Researcher: This site on a polymerase nucleotidyl transferase domain-containing protein from unclassified Elusimicrobiota mixes carboxylates, which are costly to strip of water, with greasy side chains. How can a nanobody accommodate both?

The target is: MSKKEILKTKQIIQKLFLSKNLRLDNIVIYGSSIKKLQNPDSDIDIMVISKDLRNKDIFEKIQLTRGIHRELVRQIKKPIDILYYSDKEWNNNSSLIVNIAKNEGFSLLK

The starting nanobody is: QVQLQESGGGLVQAGGSLRLSCAASGNYSGFPILGWYRQAPGKEREFVAAIEIDGKTGYADSVKGRFTISRDNAKNTVYLQMNSLKPEDTAVYYCASLNQLYWGQGTQVTVSS

Here is the predicted structure of the unmutated complex.
């Protein structure tokens, strides 16, 4: 994943969260994007953290985040793997995928 | 390479039941969220149900109480039990990896009145 792709990914997510009146607490790049830095064709694995996703089930999260994946694919032109969690879910130590992102990921916000 | 293989579609009378299955393979990172979308003729594809790897579920309002999603994590297989079927449930049902928004080829479900 190139520096240009990282910046573009951050900007798209920030813009879309703002337009939806959703707080954006973190954007984390992880998984194959980090481990395969020499492979520019690898999938882009993203985890987005928002306090506004607290107490939302999968259907509610899909409705709140509608269109973000499509816009990322349209602009980045690569397969996008994206997951959405609340800050409370991010702090949950029992989630395997969240722990992978915590231990191996790179934050795009601060 | 991700592969999603649906099965279990068919023709059923209104009030009947069907069980869909989908085997997922080929994602090195696994399948944290698996589910189903459907598309009826002349309509947009819509969310039906999904299940996280930890067992949390979500359903569209139109199917709550009639459809039940489950998964077998050892097999990376997701199931959709469809009860009390209505003609308006007629659609191609697509297995999906929701983090990738990647779809299988679909299986036809037809509910006759």
């Amino acid at each position: 994943m190139s520096k240009k792709e990282i910046l573009k990914t951050k900007q798209i997510i920030q813009k879309l969260f703002l337009s939806k009146n959703l707080r954006l607490d973190n954007i984390v790049i992880y998984g194959s994007s980090i481990k395969k830095l020499q492979n520019p064709d690898s999938d882009i694995d993203i985890m987005v953290i928002s306090k506004d996703l607290r107490n939302k089930d999968i259907f509610e999260k899909i409705q709140l985040t509608r269109g973000i994946h499509r816009e990322l694919v349209r602009q980045i032109k690569k397969p996008i793997d994206i997951l959405y969690y609340s800050d409370k879910e991010w702090n949950n130590n029992s989630s395997l995928i969240v722990n992978i992102a915590k231990n191996e990921g790179f934050s795009l916000l601060k | 390479q991700v592969q999603l293989q649906e099965s279990g579609g068919g023709l059923v009378q209104a009030g009947g039941s069907l069980r869909l299955s989908c085997a997922a393979s080929g994602n090195y990172s696994g399948f944290p969220i698996l589910g189903w979308y459907r598309q009826a003729p002349g309509k947009e594809r819509e969310f039906v149900a999904a299940i996280e790897i930890d067992g949390k579920t979500g359903y569209a309002d139109s199917v709550k109480g009639r459809f039940t999603i489950s998964r077998d994590n050892a097999k990376n297989t997701v199931y959709l039990q469809m009860n009390s079927l209505k003609p308006e449930d007629t659609a191609v049902y697509y297995c999906a990896s929701l983090n990738q928004l990647y779809w299988g080829q679909g299986t036809q479900v037809t509910v006759s009145s």

Modeller: All structures and binding outcomes here are computed, not measured. Numbering is sequential along each chain.

Researcher: The binder first takes G30S, P32Y, N99T and Q100R. Gly30 has no steady partner; on the target, Pro32 touches Leu83, Asn99 engages Asp81 through Leu83, and Gln100's backbone bonds to His69. What is expected?

Modeller: Binding likely improves, and this becomes the baseline. Ser30 hydrogen-bonds to target Asp81, Tyr32 adds contact with Ile97, Thr99 keeps the backbone pairing with Ile82, and Arg100 forms salt bridges with Asp43 and Asp81. Binder Asn27 and Ser29 also gain bonds to target aspartates. Complementing those acids probably helps, though no substitution is isolated.

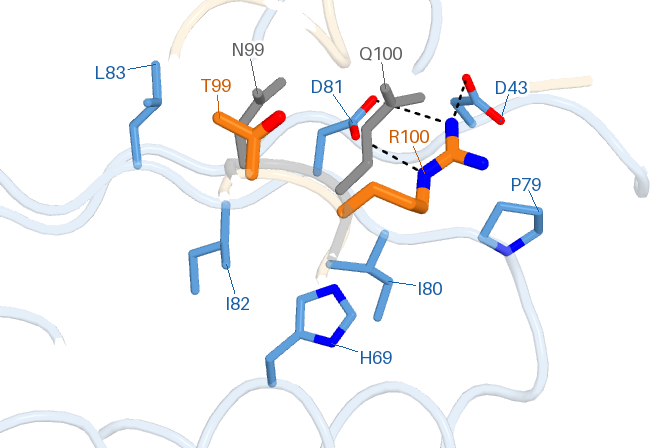
N99T and Q100R appear near target Asp43 and Asp81, with old side chains gray, new ones orange and target residues blue. Only one of the repeated predictions is pictured each time, with dashes for its possible hydrogen bonds; the description keeps to bonds found in a majority of the models.

Researcher: Do N27P, T99K, R100T and L101E disrupt association? The old residues meet target Asp43, Ile82, Asp81 and His69, respectively.

Modeller: Yes, predicted association is severely disrupted, with no reliable pose. Removing Arg100's salt bridges and Asn27's hydrogen bond may contribute.

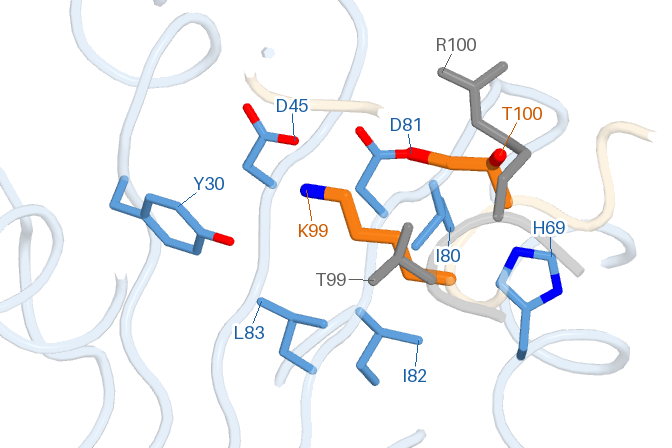
T99K and R100T are shown with target Asp81 and Ile82.

Researcher: Do E52L and T99H compromise binding? Glu52 rests against target Ile58, and Thr99 against Leu83.

Modeller: Yes, predicted binding suffers greatly. The binder's placement is uncertain, so contacts cannot say why.

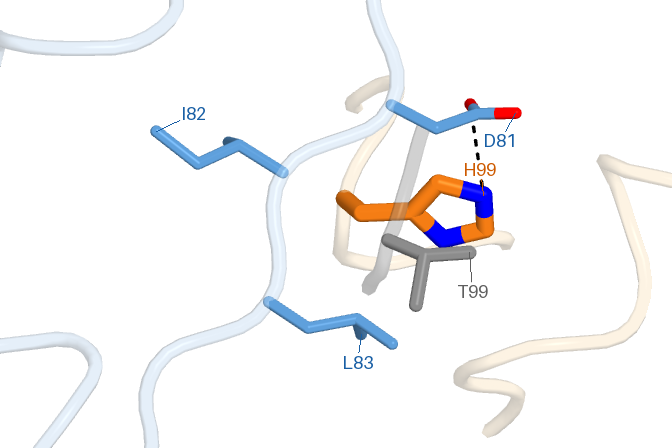
T99H is shown with target Ile82 and Leu83.

Researcher: Could Y28F, Y32A, G58S and L101P boost binding? Tyr28 lacks steady contact, Tyr32 covers target Leu83 and Ile97, Gly58 grazes target Ile58, and Leu101 meets His69.

Modeller: No, binding likely stays level, so the baseline stands. Phe28 reaches target Leu96, Ile97 and Ile100, and Ser58 bonds to Asp57, but Ala32 loses Ile97 and Pro101 scarcely reaches His69. Gains and losses may cancel.

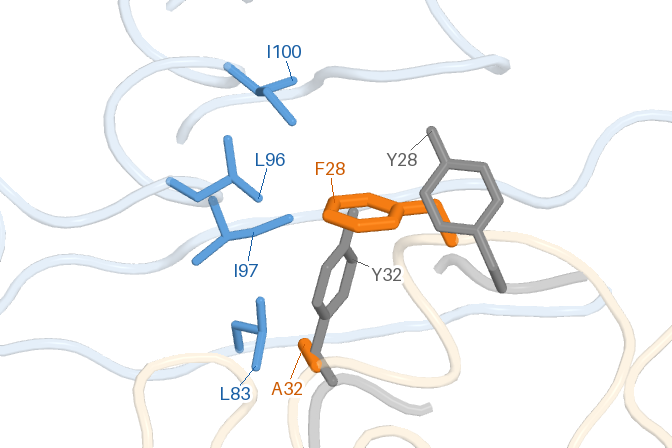
Y32A and Y28F appear with target Leu83, Leu96 and Ile97.

Researcher: Would T99W and R100N leave binding unaffected? In CDR3, Thr99 pairs with target Ile82, and Arg100 bridges Asp43 and Asp81.

Modeller: No, predicted binding drops sharply. Trp99 spreads against target Ile58, Ile62 and Tyr84 but loses the backbone pairing, while Asn100 offers hydrogen bonds without salt bridges. Extra packing apparently cannot replace what is lost.

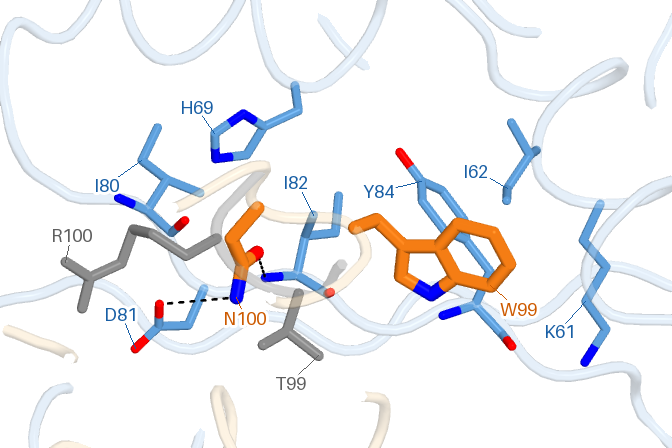
T99W and R100N appear with target Ile62, Asp81 and Ile82.

Researcher: Should we expect improvement from N27H and K56Y? Asn27 bonds to target Asp43, and Lys56 forms a salt bridge with Glu89.

Modeller: No, expect a decline. His27 keeps the bond, whereas Tyr56 only brushes target Ile58, making the lost charge pair the likelier cause.

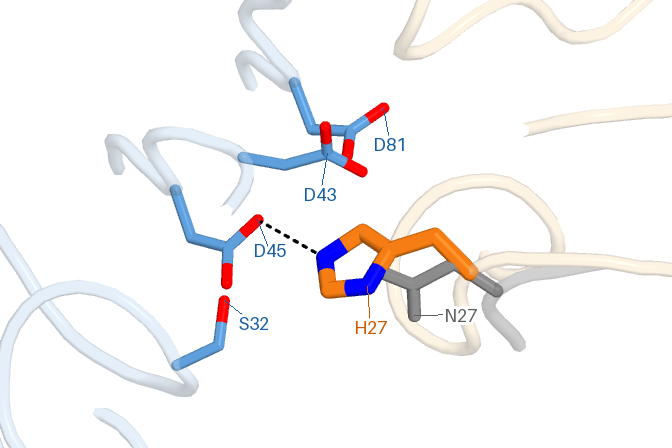
N27H is shown with target Asp43.

Researcher: What is expected of S30K and T99Y? Ser30 bonds to target Asp81, and Thr99 to Ile82.

Modeller: Binding is likely impaired. Lys30 gains a salt bridge with target Asp45, and Tyr99 contacts Ile62 and Tyr84. However, the backbone pairing disappears, as do the bonds from binder Asn27 and Ser29. The larger residues may displace both loops.

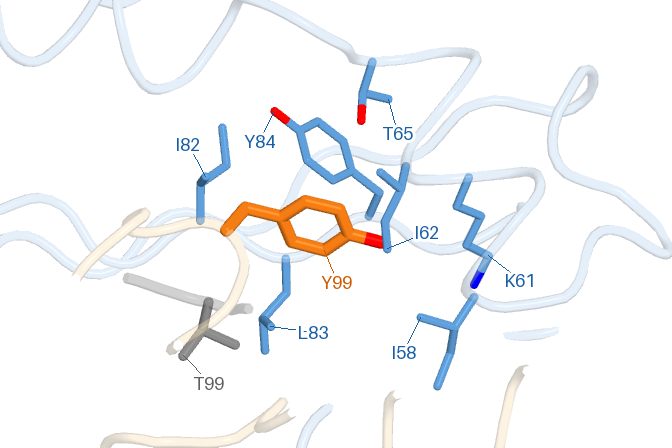
T99Y appears with target Ile62, Ile82 and Tyr84.

Researcher: Do S30N and E52L, at contacts with target Asp81 and Ile58, disrupt association?

Modeller: Yes, modelled association falls steeply, without a dependable pose. Suspicion falls on the recurring E52L, though it is not isolated.

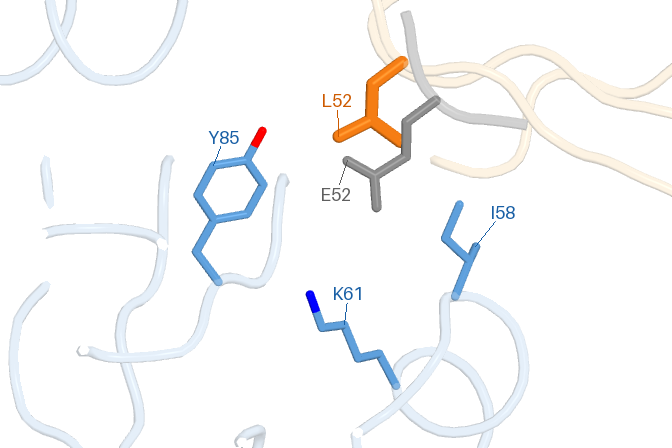
E52L is shown with target Ile58, Lys61 and Tyr85.

Researcher: Do T57R and R100Y compromise binding? Thr57 skims target Asp57 and Ile58, while Arg100 pairs with Asp43 and Asp81.

Modeller: Yes, predicted binding weakens. Arg57 makes little contact, and Tyr100 retains target His69 and Pro79 but cannot form salt bridges. The positive charge there probably matters.

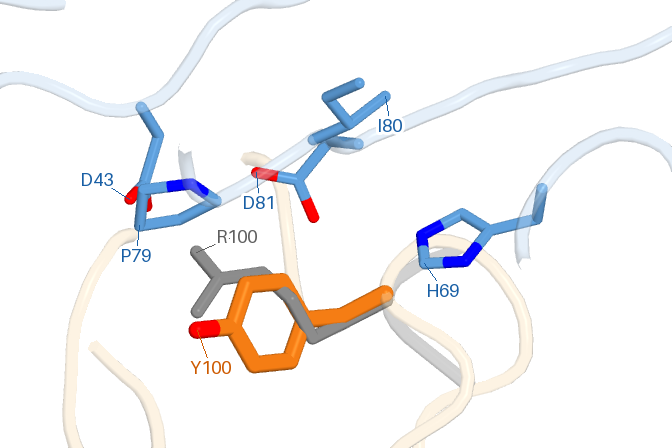
R100Y appears with target Asp43, Pro79 and Asp81.

Researcher: Could S30A and E52L boost binding? Again, the old residues touch target Asp81 and Ile58.

Modeller: No, they likely reduce it greatly. Ala30 lacks the hydroxyl that bonds to target Asp81, and binder Lys56 loses Glu89. Leu52 still touches target Ile58, so hydrophobic contact there seems insufficient.

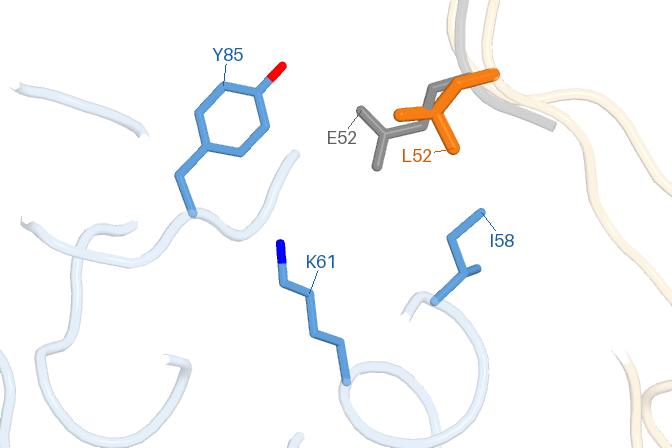
E52L appears beside target Ile58 and Tyr85.

Researcher: Would S29N and Y32M leave binding unaffected? Ser29 bonds to target Asp45 and Asp81, and Tyr32 lies against Leu83 and Ile97.

Modeller: Yes, predicted binding is essentially unaffected, and the baseline stays. Asn29 still bonds to target Asp45, and Met32 covers the same hydrophobic pair, suggesting that both positions allow some variety.

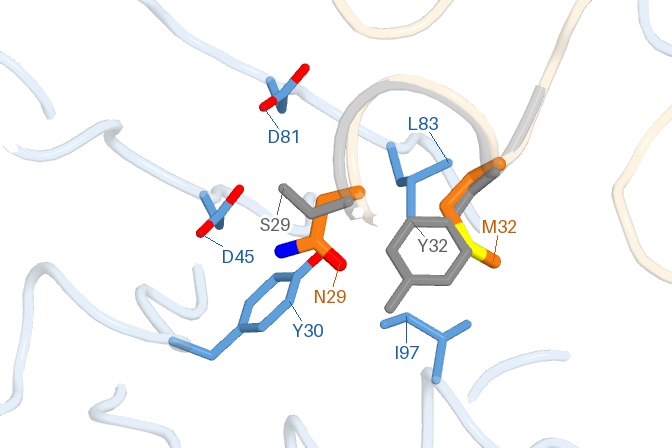
S29N and Y32M appear with target Asp45, Leu83 and Ile97.

Researcher: Should we expect improvement from just Y28F and G58S? Tyr28 has no steady partner, and Gly58 hardly reaches target Ile58.

Modeller: Yes, improvement is expected, and both join the baseline. Ser58 hydrogen-bonds to target Asp57 and nestles against Ile58, plausibly explaining the gain, since Phe28 makes no lasting contact here. By comparison, Y32A and L101P together seem to erase this benefit in the earlier candidate.

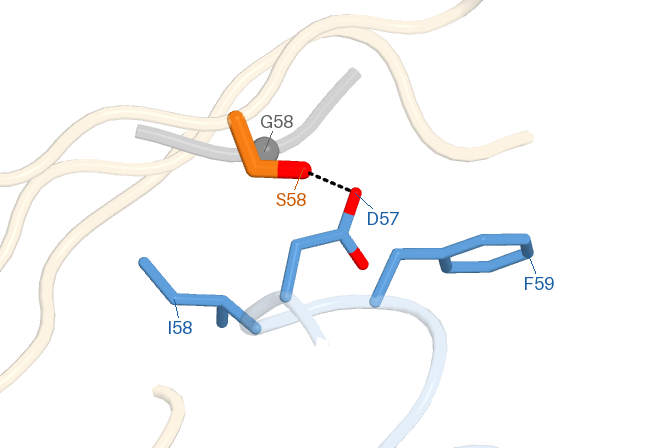
G58S is shown with target Asp57 and Ile58.

Researcher: What is expected of N27K and L98K? Asn27 bonds to target Asp43, and Leu98 sits against Ile62.

Modeller: Binding is likely much impaired, and no trustworthy pose emerges. Burying lysine's charge against target Ile62 could be costly, though N27K may share responsibility.

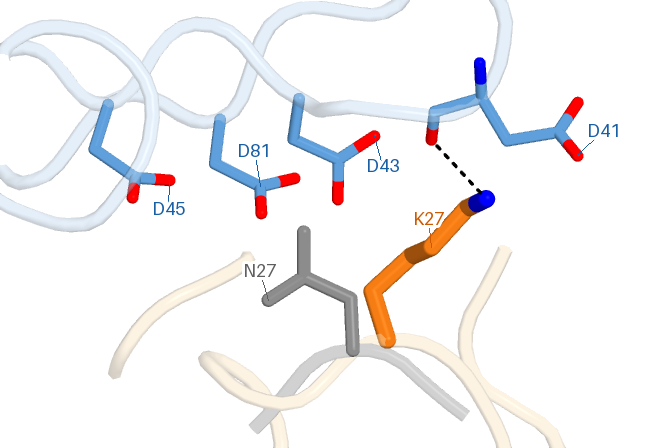
N27K appears with target Asp41, Asp43 and Asp45.

Researcher: Do E52T, S58A, R100I and L101Y disrupt association? The old residues engage target Ile58, Asp57, the Asp43 and Asp81 pair, and His69, respectively.

Modeller: Yes, severe disruption is predicted, with the placement unresolved. Deleting both Ser58's hydroxyl and Arg100's charge probably contributes.

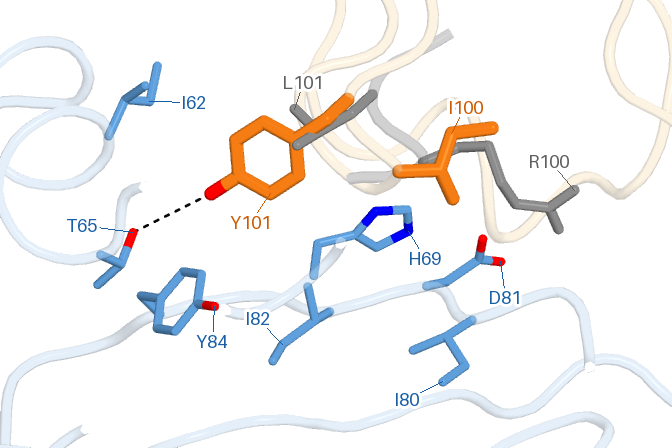
R100I and L101Y appear with target His69 and Asp81.

Researcher: Do E52D and I53Y compromise binding? In CDR2, Glu52 touches target Ile58, and Ile53 touches Ile97.

Modeller: No, this is a predicted improvement and becomes the baseline. Asp52 keeps its charge but only grazes target Ile58, while Tyr53 rests on Leu96. Binder Phe28 now settles onto target Leu96, Ile97 and Ile100. Better coverage of that greasy helix may explain the pair's gain.

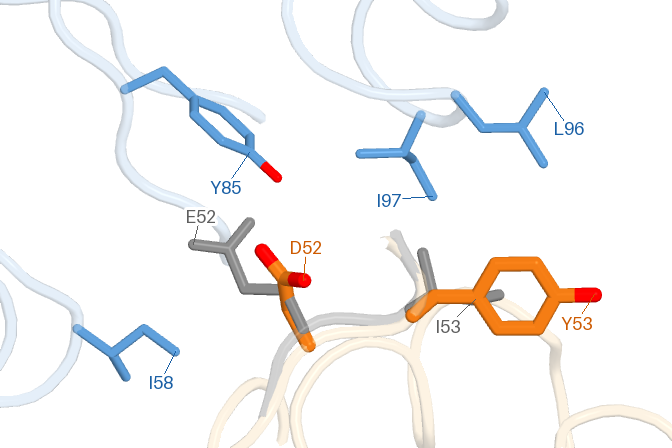
E52D and I53Y appear with target Ile58, Leu96 and Ile97.

Researcher: Could D52K and K56R boost binding? Both old residues now just brush target Ile58.

Modeller: No, they likely reduce it sharply, leaving no credible pose. Charge reversal at binder position 52 is a plausible cause, but these faint contacts do not explain it.

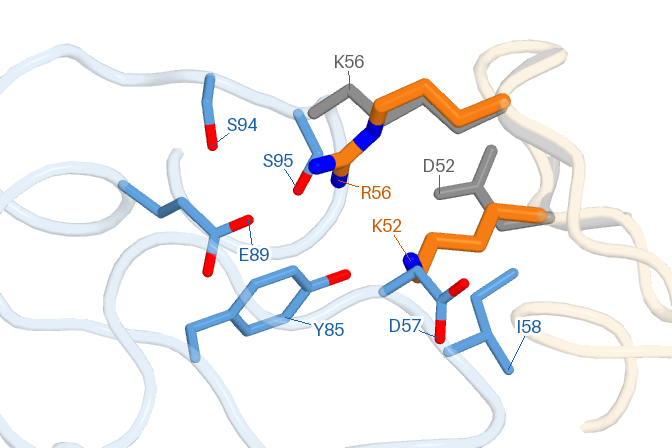
K56R and D52K are laid onto the earlier design's pose near target Ile58 and Glu89.

Researcher: Would F28W, S29D, S30N and L98I leave binding unaffected? Phe28 covers the target's Leu96 helix, Ser29 bonds to Asp45 and Asp81, Ser30 bonds to Asp81, and Leu98 meets Ile62.

Modeller: No, predicted binding drops. Trp28, Asn30 and Ile98 keep those partners, but Asp29 puts negative charge beside target Asp45 and Asp81, and binder Asn27 loses its bond. Repulsion is a likely contributor.

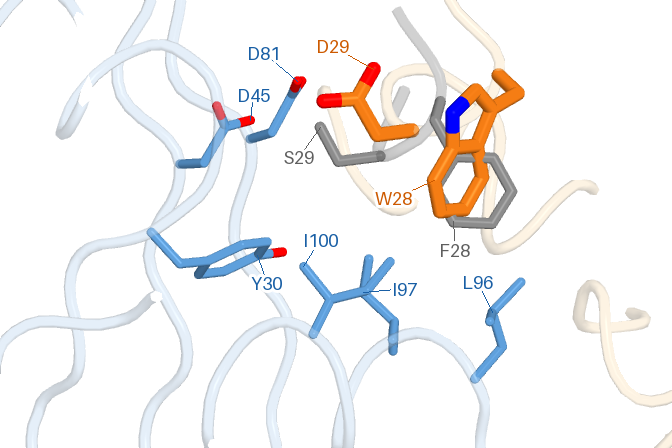
F28W and S29D appear with target Asp45, Asp81 and Leu96.

Researcher: Which candidate is best overall?

Modeller: The one carrying Y28F, G30S, P32Y, E52D, I53Y, G58S, N99T and Q100R, which is predicted to bind far better than the start, with a confidently modelled interface.

Its sequence is: QVQLQESGGGLVQAGGSLRLSCAASGNFSSFYILGWYRQAPGKEREFVAAIDYDGKTSYADSVKGRFTISRDNAKNTVYLQMNSLKPEDTAVYYCASLTRLYWGQGTQVTVSS

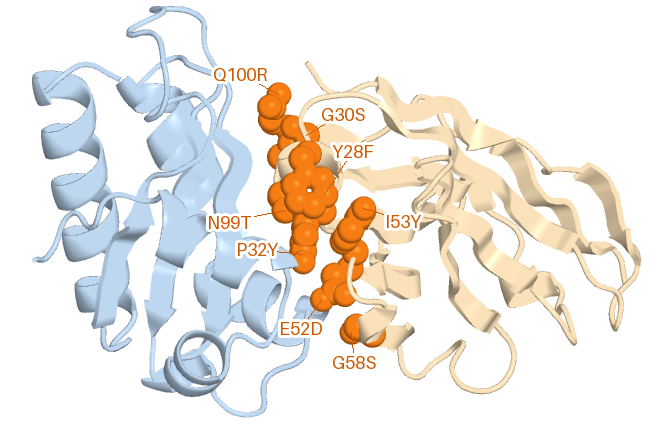
The final complex shows the target in pale blue and the binder in pale orange, with side chains that differ from the start as orange spheres.

Researcher: What does this target want from a binder?

Modeller: The predictions favor neutral hydrogen-bond donors at binder positions 27, 29 and 30, plus Arg100, facing target Asp43, Asp45 and Asp81. Compact Thr99 preserves backbone pairing with target Ile82, and Ser58 supplies a hydroxyl for target Asp57. Binder Phe28, Tyr32 and Tyr53 cover the hydrophobic surface around target Leu83, Leu96 and Ile97, while binder Leu98 and Leu101 meet target Ile62 and His69.

Because substitutions come in groups, individual preferences remain inferences. Still, the predictions favor keeping an acid at binder position 52, and avoiding bulk at 99, negative charge at 29, lysine at 98 and loss of positive charge at 100.